# A nanobody at the strand and C-terminal tail of a ribosome hibernation factor

## The target surface and the starting nanobody

The target was a ribosome hibernation promoting factor from a Nitrospirota bacterium, or possibly one domain of it. Proteins of this family bind ribosomes and help hold them inactive when growth slows.

Target sequence: MNVIITGRHMELTENLKKYAEEKMKKFNKYSGNITEATVTLGVEKYRHKAEVLLKINGMQIQAESITGEMYSSIDDVVEKLEHPIR

The site combined three surfaces. A strand, including Gln60, Ile61 and Gln62, offered backbone groups for pairing as well as side chains. Beside it lay the end of a helix, with Lys80 and Leu81, and the C-terminal tail, with Pro84 and Ile85. Much of this surface was greasy, with Lys80 adding a positive charge.

The binder was a nanobody, numbered sequentially along the chain shown rather than by an antibody scheme.

Starting nanobody: QVQLVESGGGLVQPGGSLRLSCAASGFNSSDYAMGWYRQAPGKQRELVARFGGDFIKMYADSVKGRFTISGDNAKNTVYLQMNSLKPEDTAVYYCNAAESANLLGPPAEDYWGQGTQVTVSS

Co-folded model of the target and the binder:
């Protein structure tokens, strides 16, 4: 699975990028057909948005979460995706 | 009795837009995973877009970036906004309600509308 981490209106720290990449490894075991995962992280004032786009078997699955802290948004969006993919 | 009624189809030129609506009755649409499928003549019915819960949307690769699924729980209605339409989007579009299940697994039970025709032609 190819993982792409992108910042929108923000710079990615190495710690944040590594955290997002590590969390995306959870999906390797659920489907051998996930070809690409794009994580887009963005901040507007107090809103920290984490958006994930998964490409799988001719389809794209999109999820997002917005919280007051970016690590929390990454955790939440990954959890939202893990349940229905399971 | 469960009913799904589609509307908003029609004839449109390439590059145009349409908005499809699906009004649900006889059940609470929040209890089901709502979605849109389409079937062109001589082809199998294929997924266009569907919800995978309150925060997850799924799209076919052929429509991602052009189509947007949305819902209004107060009106028990689901929408499909279709932009940048192409001739290959010509099909009968069906609303579907599936029992909440694994997004990638088979649904336990589902319901279908009668469909609305979308024709994209110059």
């Amino acid at each position: 699975m190819n993982v792409i981490i992108t910042g929108r209106h923000m710079e990615l720290t190495e710690n944040l990028k590594k955290y997002a990449e590590e969390k995306m490894k959870k999906f390797n075991k659920y489907s051998g057909n996930i070809t690409e995962a794009t994580v887009t992280l963005g901040v507007e004032k107090y809103r920290h948005k984490a958006e994930v786009l998964l490409k799988i078997n001719g389809m794209q699955i999109q999820a997002e979460s917005i919280t007051g802290e970016m690590y929390s948004s990454i955790d939440d969006v990954v959890e939202k995706l893990e349940h229905p993919i399971r | 009795q469960v009913q799904l009624v589609e509307s908003g189809g029609g004839l449109v030129q390439p590059g145009g837009s349409l908005r499809l609506s699906c009004a649900a009755s006889g059940f609470n649409s929040s209890d089901y995973a709502m979605g849109w499928y389409r079937q062109a003549p001589g082809k199998q019915r294929e997924l266009v877009a569907r919800f995978g819960g309150d925060f997850i949307k799924m799209y076919a690769d052929s429509v991602k970036g052009r189509f947007t699924i949305s819902g209004d729980n107060a009106k028990n209605t689901v929408y499909l906004q279709m932009n940048s339409l192409k001739p290959e989007d010509t099909a009968v579009y069906y609303c579907n309600a599936a029992e909440s299940a694994n997004l990638l697994g088979p649904p336990a039970e589902d319901y279908w509308g009668q469909g609305t025709q979308v024709t994209v032609s110059s």

Its second loop, CDR2, ran along the target's strand: Lys57 and Tyr59 formed backbone hydrogen bonds with Gln62 and Gln60, while Met58 packed against Met59 and Ile61. In CDR3, Leu103 and Leu104 covered the target's Ile56, Ile61, Pro84 and Ile85.

All structures here were modelled, and each outcome came from comparing interface scores computed on those models; nothing was measured.

## CDR2 along the strand and tail

The first step was p.Phe55Gln + p.Lys57Tyr. In the starting design, Phe55 lay against the target's Lys80, and Lys57 paired through its backbone with Gln62. The double mutant performed on par with its parent in silico and was not carried forward. Gln55 made a backbone hydrogen bond with the target's Glu64, Tyr57 kept the pairing with Gln62, and the binder's Asp54 gained a salt bridge with Lys80. These gains may have offset the lost Phe55 packing, but the two substitutions were not separated.

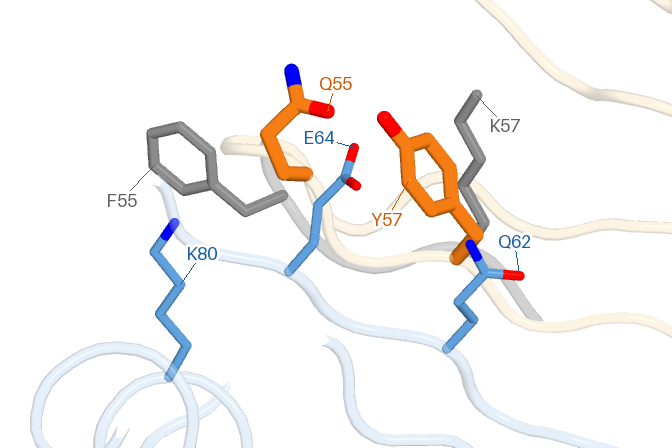
Close-up of p.Phe55Gln + p.Lys57Tyr near the target's Gln62, Glu64 and Lys80, with old side chains gray, new ones orange and target residues blue. In every panel, a dashed line is a polar contact in that particular model; some don't hold up in repeat predictions, and the text doesn't count them.

Next came p.Asp54Ser, again on the starting design. Asp54 had no steady contact with the target. The substitution outperformed its parent in silico, so Ser54 was carried forward. Ser54 had no steady contact either, though Leu103 and Leu104 of the binder now reached the target's Tyr30. The contacts at position 54 do not explain the gain.

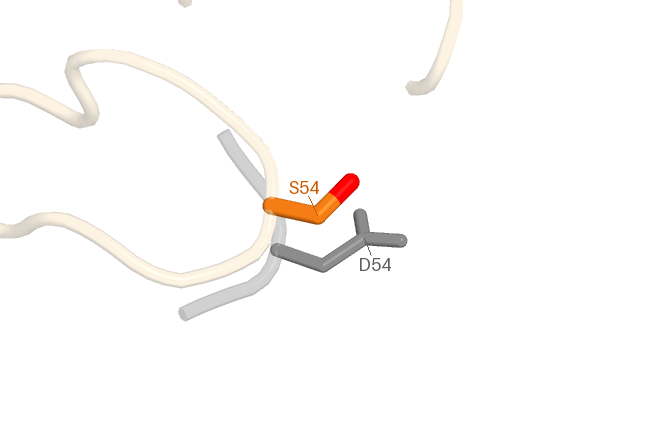
Close-up of p.Asp54Ser, where no target residue is close enough to be drawn.

The following step, p.Gly53Arg, changed a CDR2 glycine that only grazed the target's Pro84 and Ile85. It underperformed the best design so far in silico, and Gly53 stayed. The model could not place the Arg53 side chain with confidence. A long, charged side chain without a settled partner probably offered little in this setting.

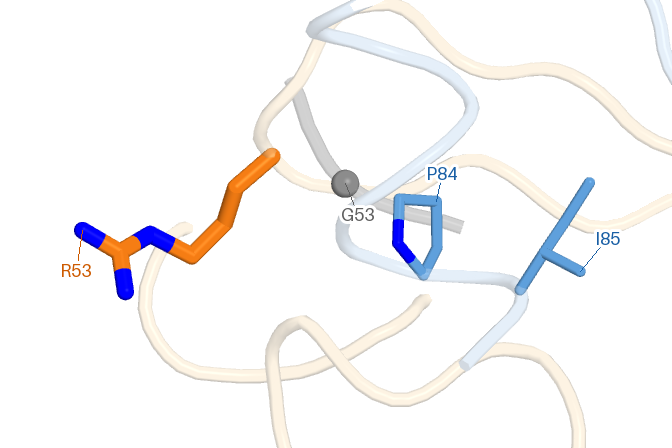
Close-up of p.Gly53Arg beside the target's Pro84 and Ile85.

At the neighboring position, p.Gly52Tyr replaced another glycine that skimmed Pro84 and Ile85. This version outperformed the best design so far in silico, and Tyr52 joined Ser54 in the design. The new side chain packed against both tail residues, although the binder's Leu103 lost its contact with Tyr30. The likely reason is size: a large aromatic ring can cover greasy surface that glycine leaves bare.

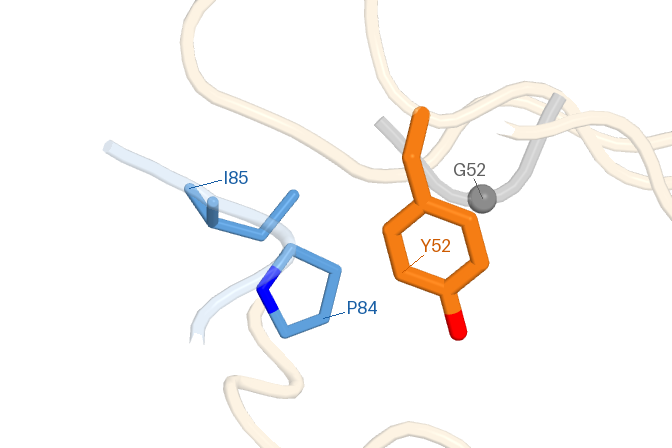
Close-up of p.Gly52Tyr beside the target's Pro84 and Ile85.

Position 57 was then tested alone with p.Lys57Ser. Lys57 still held the target's Gln62 through its backbone. In silico the change made no clear difference, and Lys57 was retained. Ser57 preserved the backbone bond, while the binder's Phe55 and Ile56 picked up contacts with Glu64 and Lys80, respectively. The side chain probably mattered little because the backbone made the steady contact.

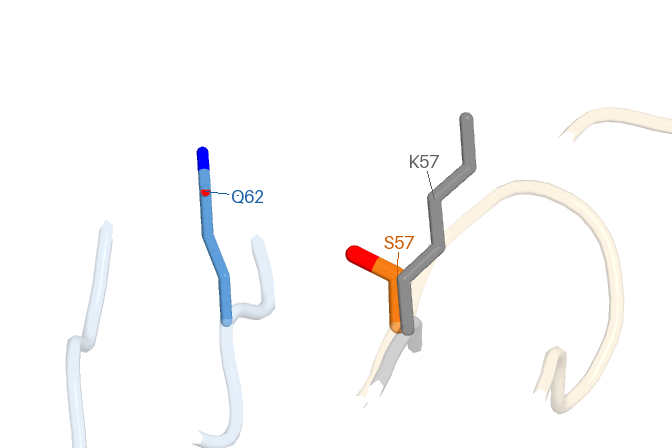
Close-up of p.Lys57Ser beside the target's Gln62.

## CDR3 and the greasy patch

The next step joined two loops: p.Gly53Arg + p.Leu104Phe. Gly53 had no steady contact, whereas Leu104 packed against the target's Tyr30, Ile34 and Ile56. Together they outperformed the best design so far in silico, and both were carried forward. The Arg53 side chain now hydrogen-bonded to the backbone of the target's Ile85 and packed against that residue. Phe104 covered Phe27, Ile34 and Ile56. A larger aromatic side chain plausibly suited this patch, but the pair was not split, so neither substitution can claim the gain. Arg53 had fared poorly alone, though before Tyr52 was present.

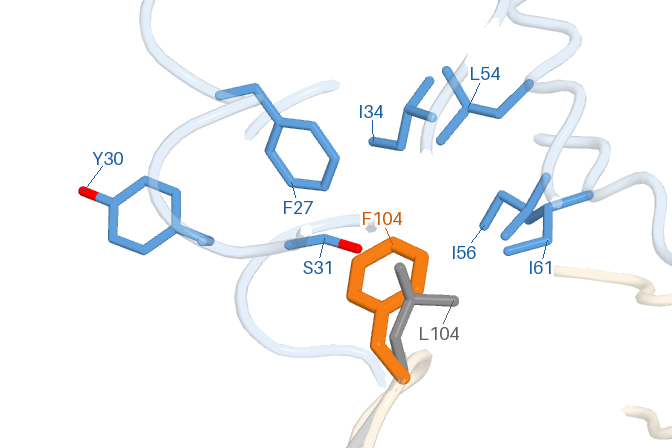
Close-up of p.Leu104Phe among target residues including Phe27, Tyr30, Ile34 and Ile56.

One residue earlier in CDR3, p.Leu103Ile altered a side chain that packed against the target's Ile61, Leu81 and Pro84. The result was level with the best design so far in silico, and Leu103 stayed. Ile103 touched the same three residues, as might be expected from a greasy side chain of equal size.

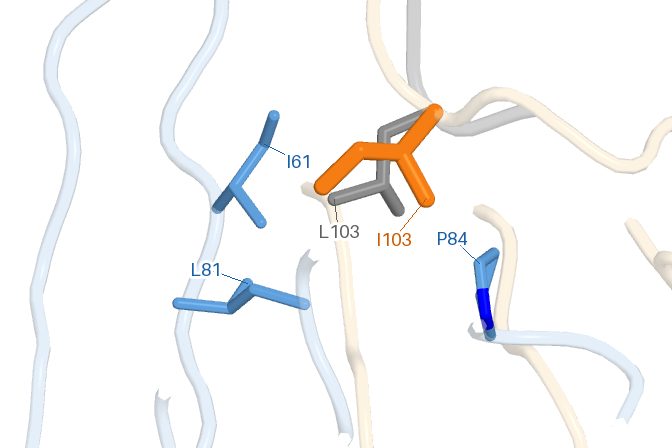
Close-up of p.Leu103Ile beside the target's Ile61, Leu81 and Pro84.

Back in CDR2, p.Met58Phe changed the residue resting on the target's Met59 and Ile61. It underperformed by a wide margin in silico, and Met58 was kept. Phe58 was still modelled against the same two residues, so the contacts do not account for the loss. A rigid ring may simply have fitted less well than methionine's flexible chain.

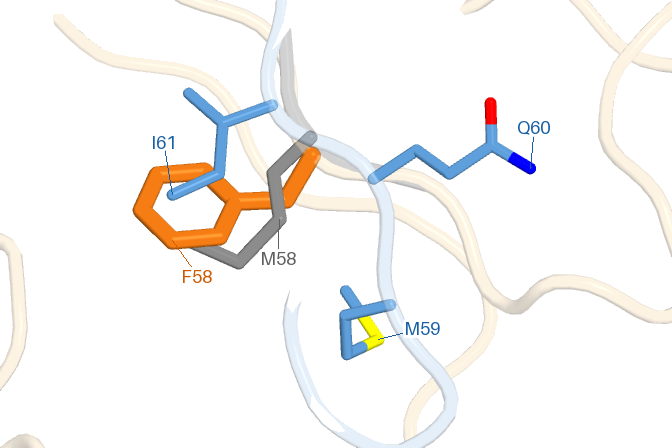
Close-up of p.Met58Phe beside the target's Met59, Gln60 and Ile61.

## The C-terminal tail under CDR2 and CDR3

Attention returned to position 52 with p.Tyr52Leu. Tyr52 packed against the target's Pro84 and Ile85. The leucine version underperformed the best design so far in silico and was dropped. Leu52 held on to Pro84 only; the binder's Arg53 lost its hydrogen bond to Ile85, and Leu103 lost Leu81. Leucine's smaller, non-aromatic side chain probably covered too little of the tail.

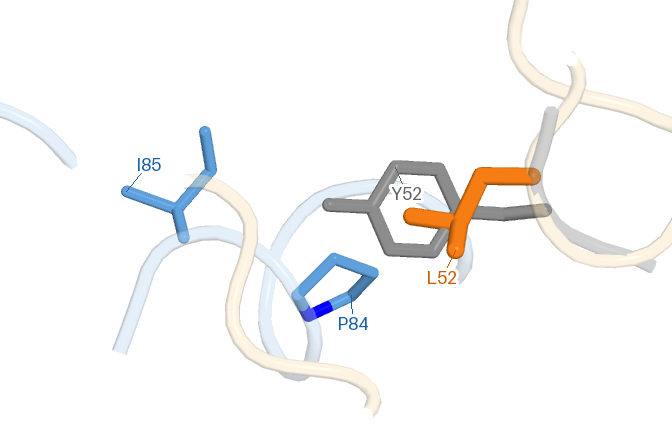
Close-up of p.Tyr52Leu beside the target's Pro84 and Ile85.

The same tyrosine, with the same two tail contacts, was then replaced in p.Tyr52Gly, which restored the starting residue within the improved design. This underperformed severely in silico, and Tyr52 remained. Gly52 was not placed with confidence. Having no side chain, it could not replace the tyrosine's packing, the likeliest source of the loss.

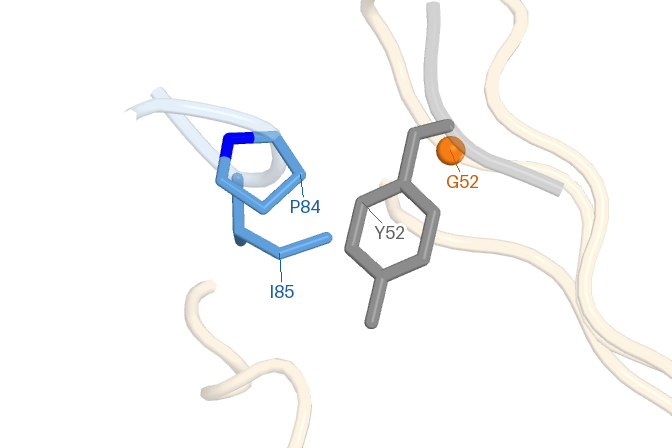
Close-up of p.Tyr52Gly beside the target's Pro84 and Ile85.

In CDR3, p.Phe104Ile replaced the ring that packed against the target's Phe27, Ile34 and Ile56. The variant fell far below the best design so far in silico, so Phe104 was kept. Ile104 merely brushed the target's Ile56, Ile61 and Ile85. Elsewhere, Arg53 lost its contacts with Ile85, and the binder's Ile56 lost Lys80. The smaller side chain probably left the patch poorly covered.

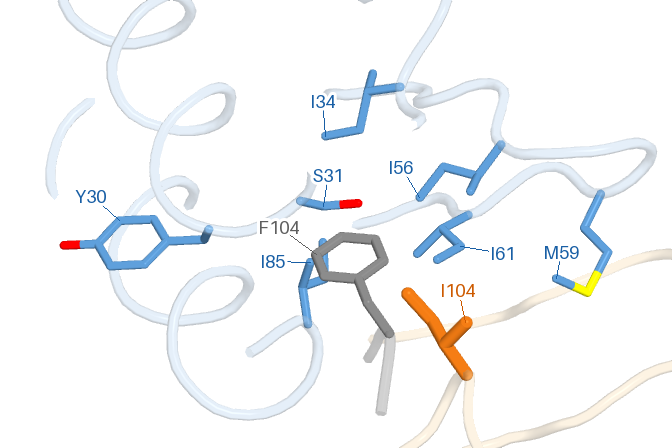
Close-up of p.Phe104Ile among target residues including Tyr30, Ile34, Ile56 and Ile85.

Then p.Arg53Glu reversed the charge at a residue whose side chain both hydrogen-bonded to the backbone of Ile85 and packed against it. In silico it underperformed heavily, and Arg53 was retained. Glu53 had no steady contact with the target. Phe104 gained Ile85, but the binder's Ile56 and Leu103 lost Lys80 and Leu81. A shorter, negatively charged side chain apparently could not stand in for arginine here.

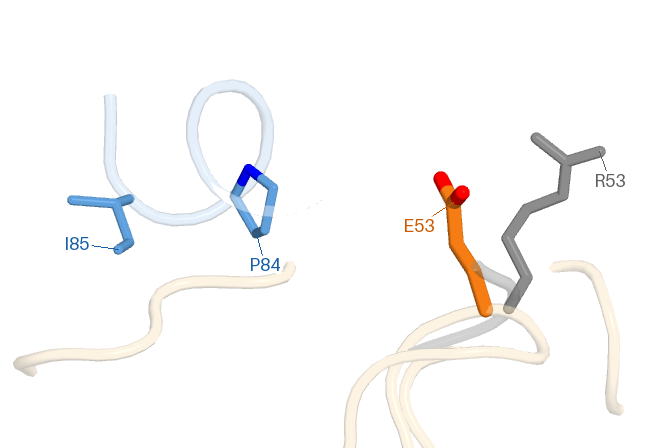
Close-up of p.Arg53Glu beside the target's Pro84 and Ile85.

## The loop edges and CDR1

The step p.Ser54Thr enlarged a side chain that had no steady target contact. It neither outperformed nor clearly underperformed the best design so far in silico, and Ser54 stayed. Thr54 packed against the target's Lys80 and Pro84, and its side chain hydrogen-bonded to the backbone of Pro84. Why these added contacts brought no predicted benefit is not evident from the model.

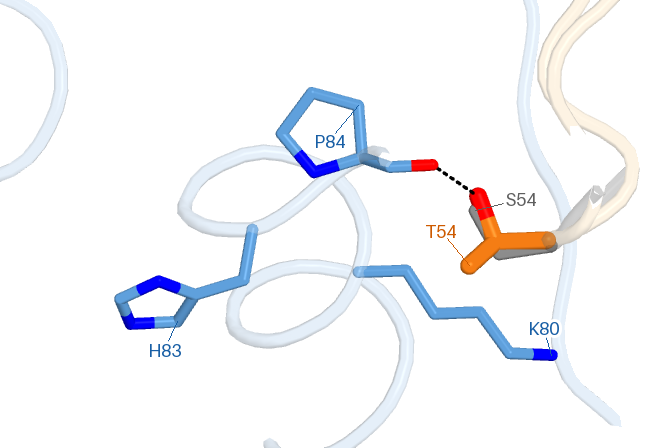
Close-up of p.Ser54Thr beside the target's Lys80, His83 and Pro84.

With p.Lys57Tyr, the tyrosine from the first step was tried alone. Lys57 was again paired through its backbone with the target's Gln62. The outcome was indistinguishable from the best design so far in silico, and Lys57 was kept. Tyr57 maintained that pairing, consistent with a position where the backbone did most of the work.

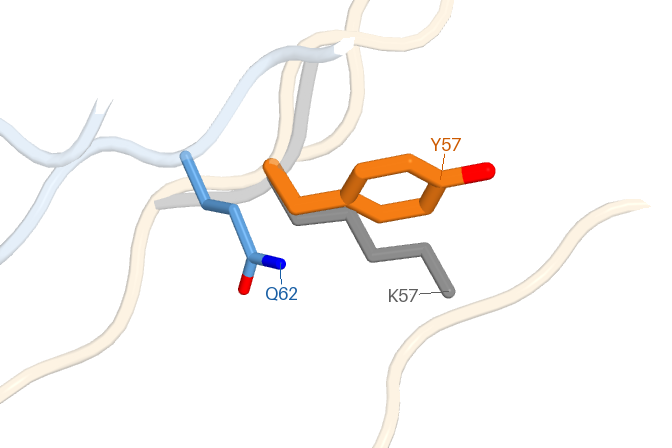
Close-up of p.Lys57Tyr beside the target's Gln62.

A pair followed, p.Asp31Val + p.Tyr59Ser. Asp31, in CDR1, grazed the target's Ile85; Tyr59 paired with Gln60 through its backbone and packed against Gln62. The double mutant held level in silico and was not adopted. Val31 had no steady contact, and Ser59 kept only the backbone bond. Arg53 lost Ile85 while the binder's Tyr32 gained it, an exchange that may have balanced out. The separate effects remain unknown.

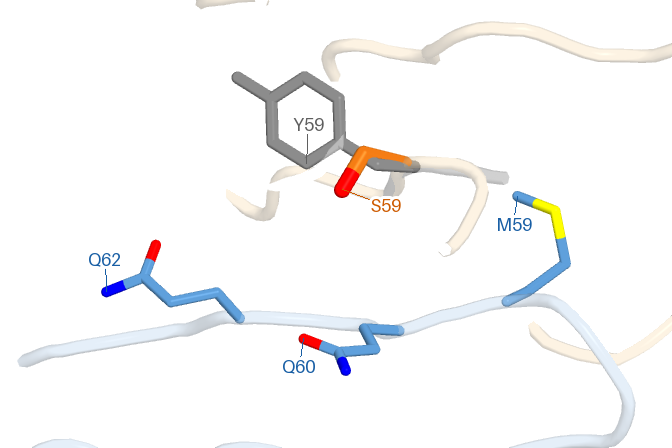
Close-up of p.Tyr59Ser beside the target's Met59, Gln60 and Gln62.

Also in CDR1, p.Ala33Val enlarged a small residue that skimmed the target's Ile85. It underperformed by a large margin in silico, and Ala33 stayed. Val33 packed against Ile85, but Arg53 lost both of its contacts there. Added bulk may have crowded the area; the loss of the Arg53 contacts is not a full explanation, since the previous pair lost them too without a clear penalty.

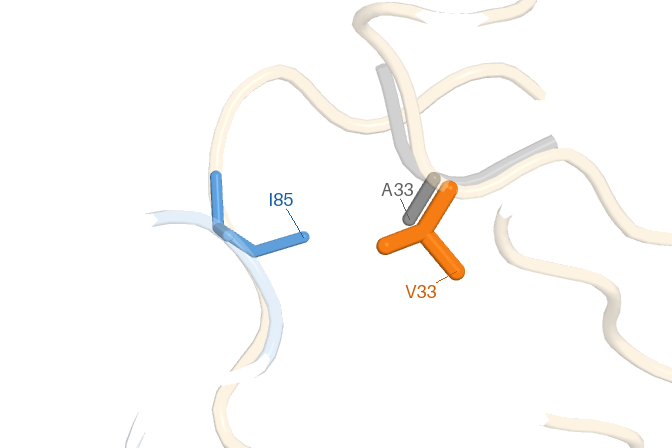
Close-up of p.Ala33Val beside the target's Ile85.

## The helix end and the CDR3 flank

The step p.Ile56Val trimmed a CDR2 side chain that packed against the target's Lys80, Leu81 and Pro84. It outperformed the best design so far in silico, and Val56 was carried forward. Val56 kept all three contacts, while the binder's Ser54 gained packing and a backbone hydrogen bond with Pro84. The slightly smaller side chain may have let the loop settle closer.

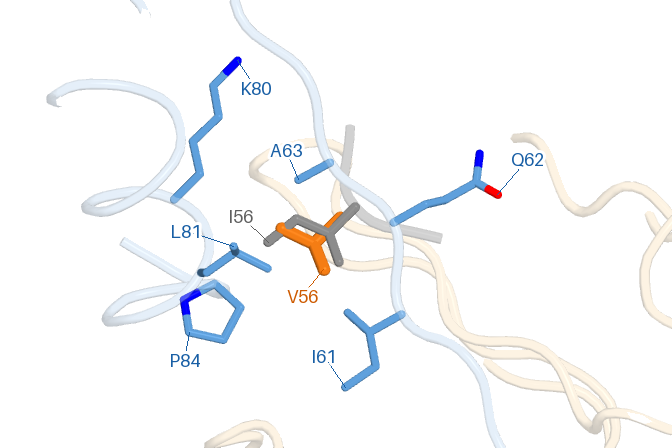
Close-up of p.Ile56Val among target residues including Lys80, Leu81 and Pro84.

On the CDR3 flank, p.Ala98Asp + p.Ala101Asp introduced two acids. Ala98 had no steady contact, and Ala101 grazed the target's Pro84 and Ile85. The pair underperformed drastically in silico, and both alanines were retained. Asp101 packed against His83, but Tyr52 and Arg53 lost their packing on Ile85. Negative charge probably suited this greasy surroundings poorly, though the blame cannot be divided between the two positions.

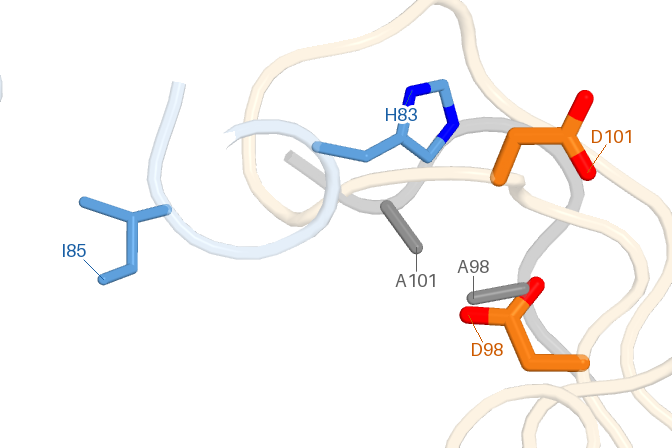
Close-up of p.Ala98Asp + p.Ala101Asp near the target's His83 and Ile85.

## The assembled interface

The overall best was therefore the design carrying p.Gly52Tyr + p.Gly53Arg + p.Asp54Ser + p.Ile56Val + p.Leu104Phe. It far outperformed the starting nanobody in silico, with a confidently modelled interface, but whether it binds in reality is unknown.

Best design: QVQLVESGGGLVQPGGSLRLSCAASGFNSSDYAMGWYRQAPGKQRELVARFYRSFVKMYADSVKGRFTISGDNAKNTVYLQMNSLKPEDTAVYYCNAAESANLFGPPAEDYWGQGTQVTVSS

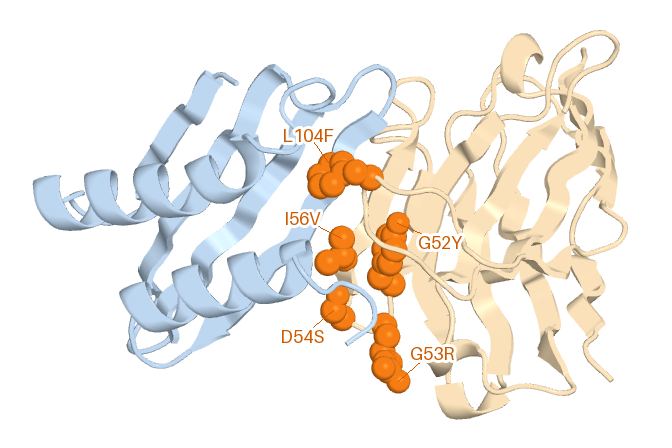
The whole complex, with the target pale blue, the binder pale orange and the side chains that differ from the start shown as orange spheres.

## What this target wants from a binder

The predictions favored a broad aromatic side chain over the tail's Pro84 and Ile85: at position 52, tyrosine outperformed glycine and leucine. Beside it, arginine was favored at 53 once Tyr52 and Phe104 were present, while glutamate was strongly disfavored. At 104, phenylalanine looked well suited to the greasy patch and isoleucine did not, but the gain over leucine was seen only together with Arg53.

Toward the helix end, position 56 favored valine over isoleucine, and 103 accepted leucine or isoleucine. Serine was favored over aspartate at 54, with threonine equivalent. Along the strand, backbone pairing at 57 tolerated lysine, serine or tyrosine, whereas 58 favored methionine over phenylalanine.

The predictions also advised against added bulk at Ala33 and against paired acids at 98 and 101. More contacts did not always mean a better prediction; what counted was whether a substitution also preserved its neighbors' fit.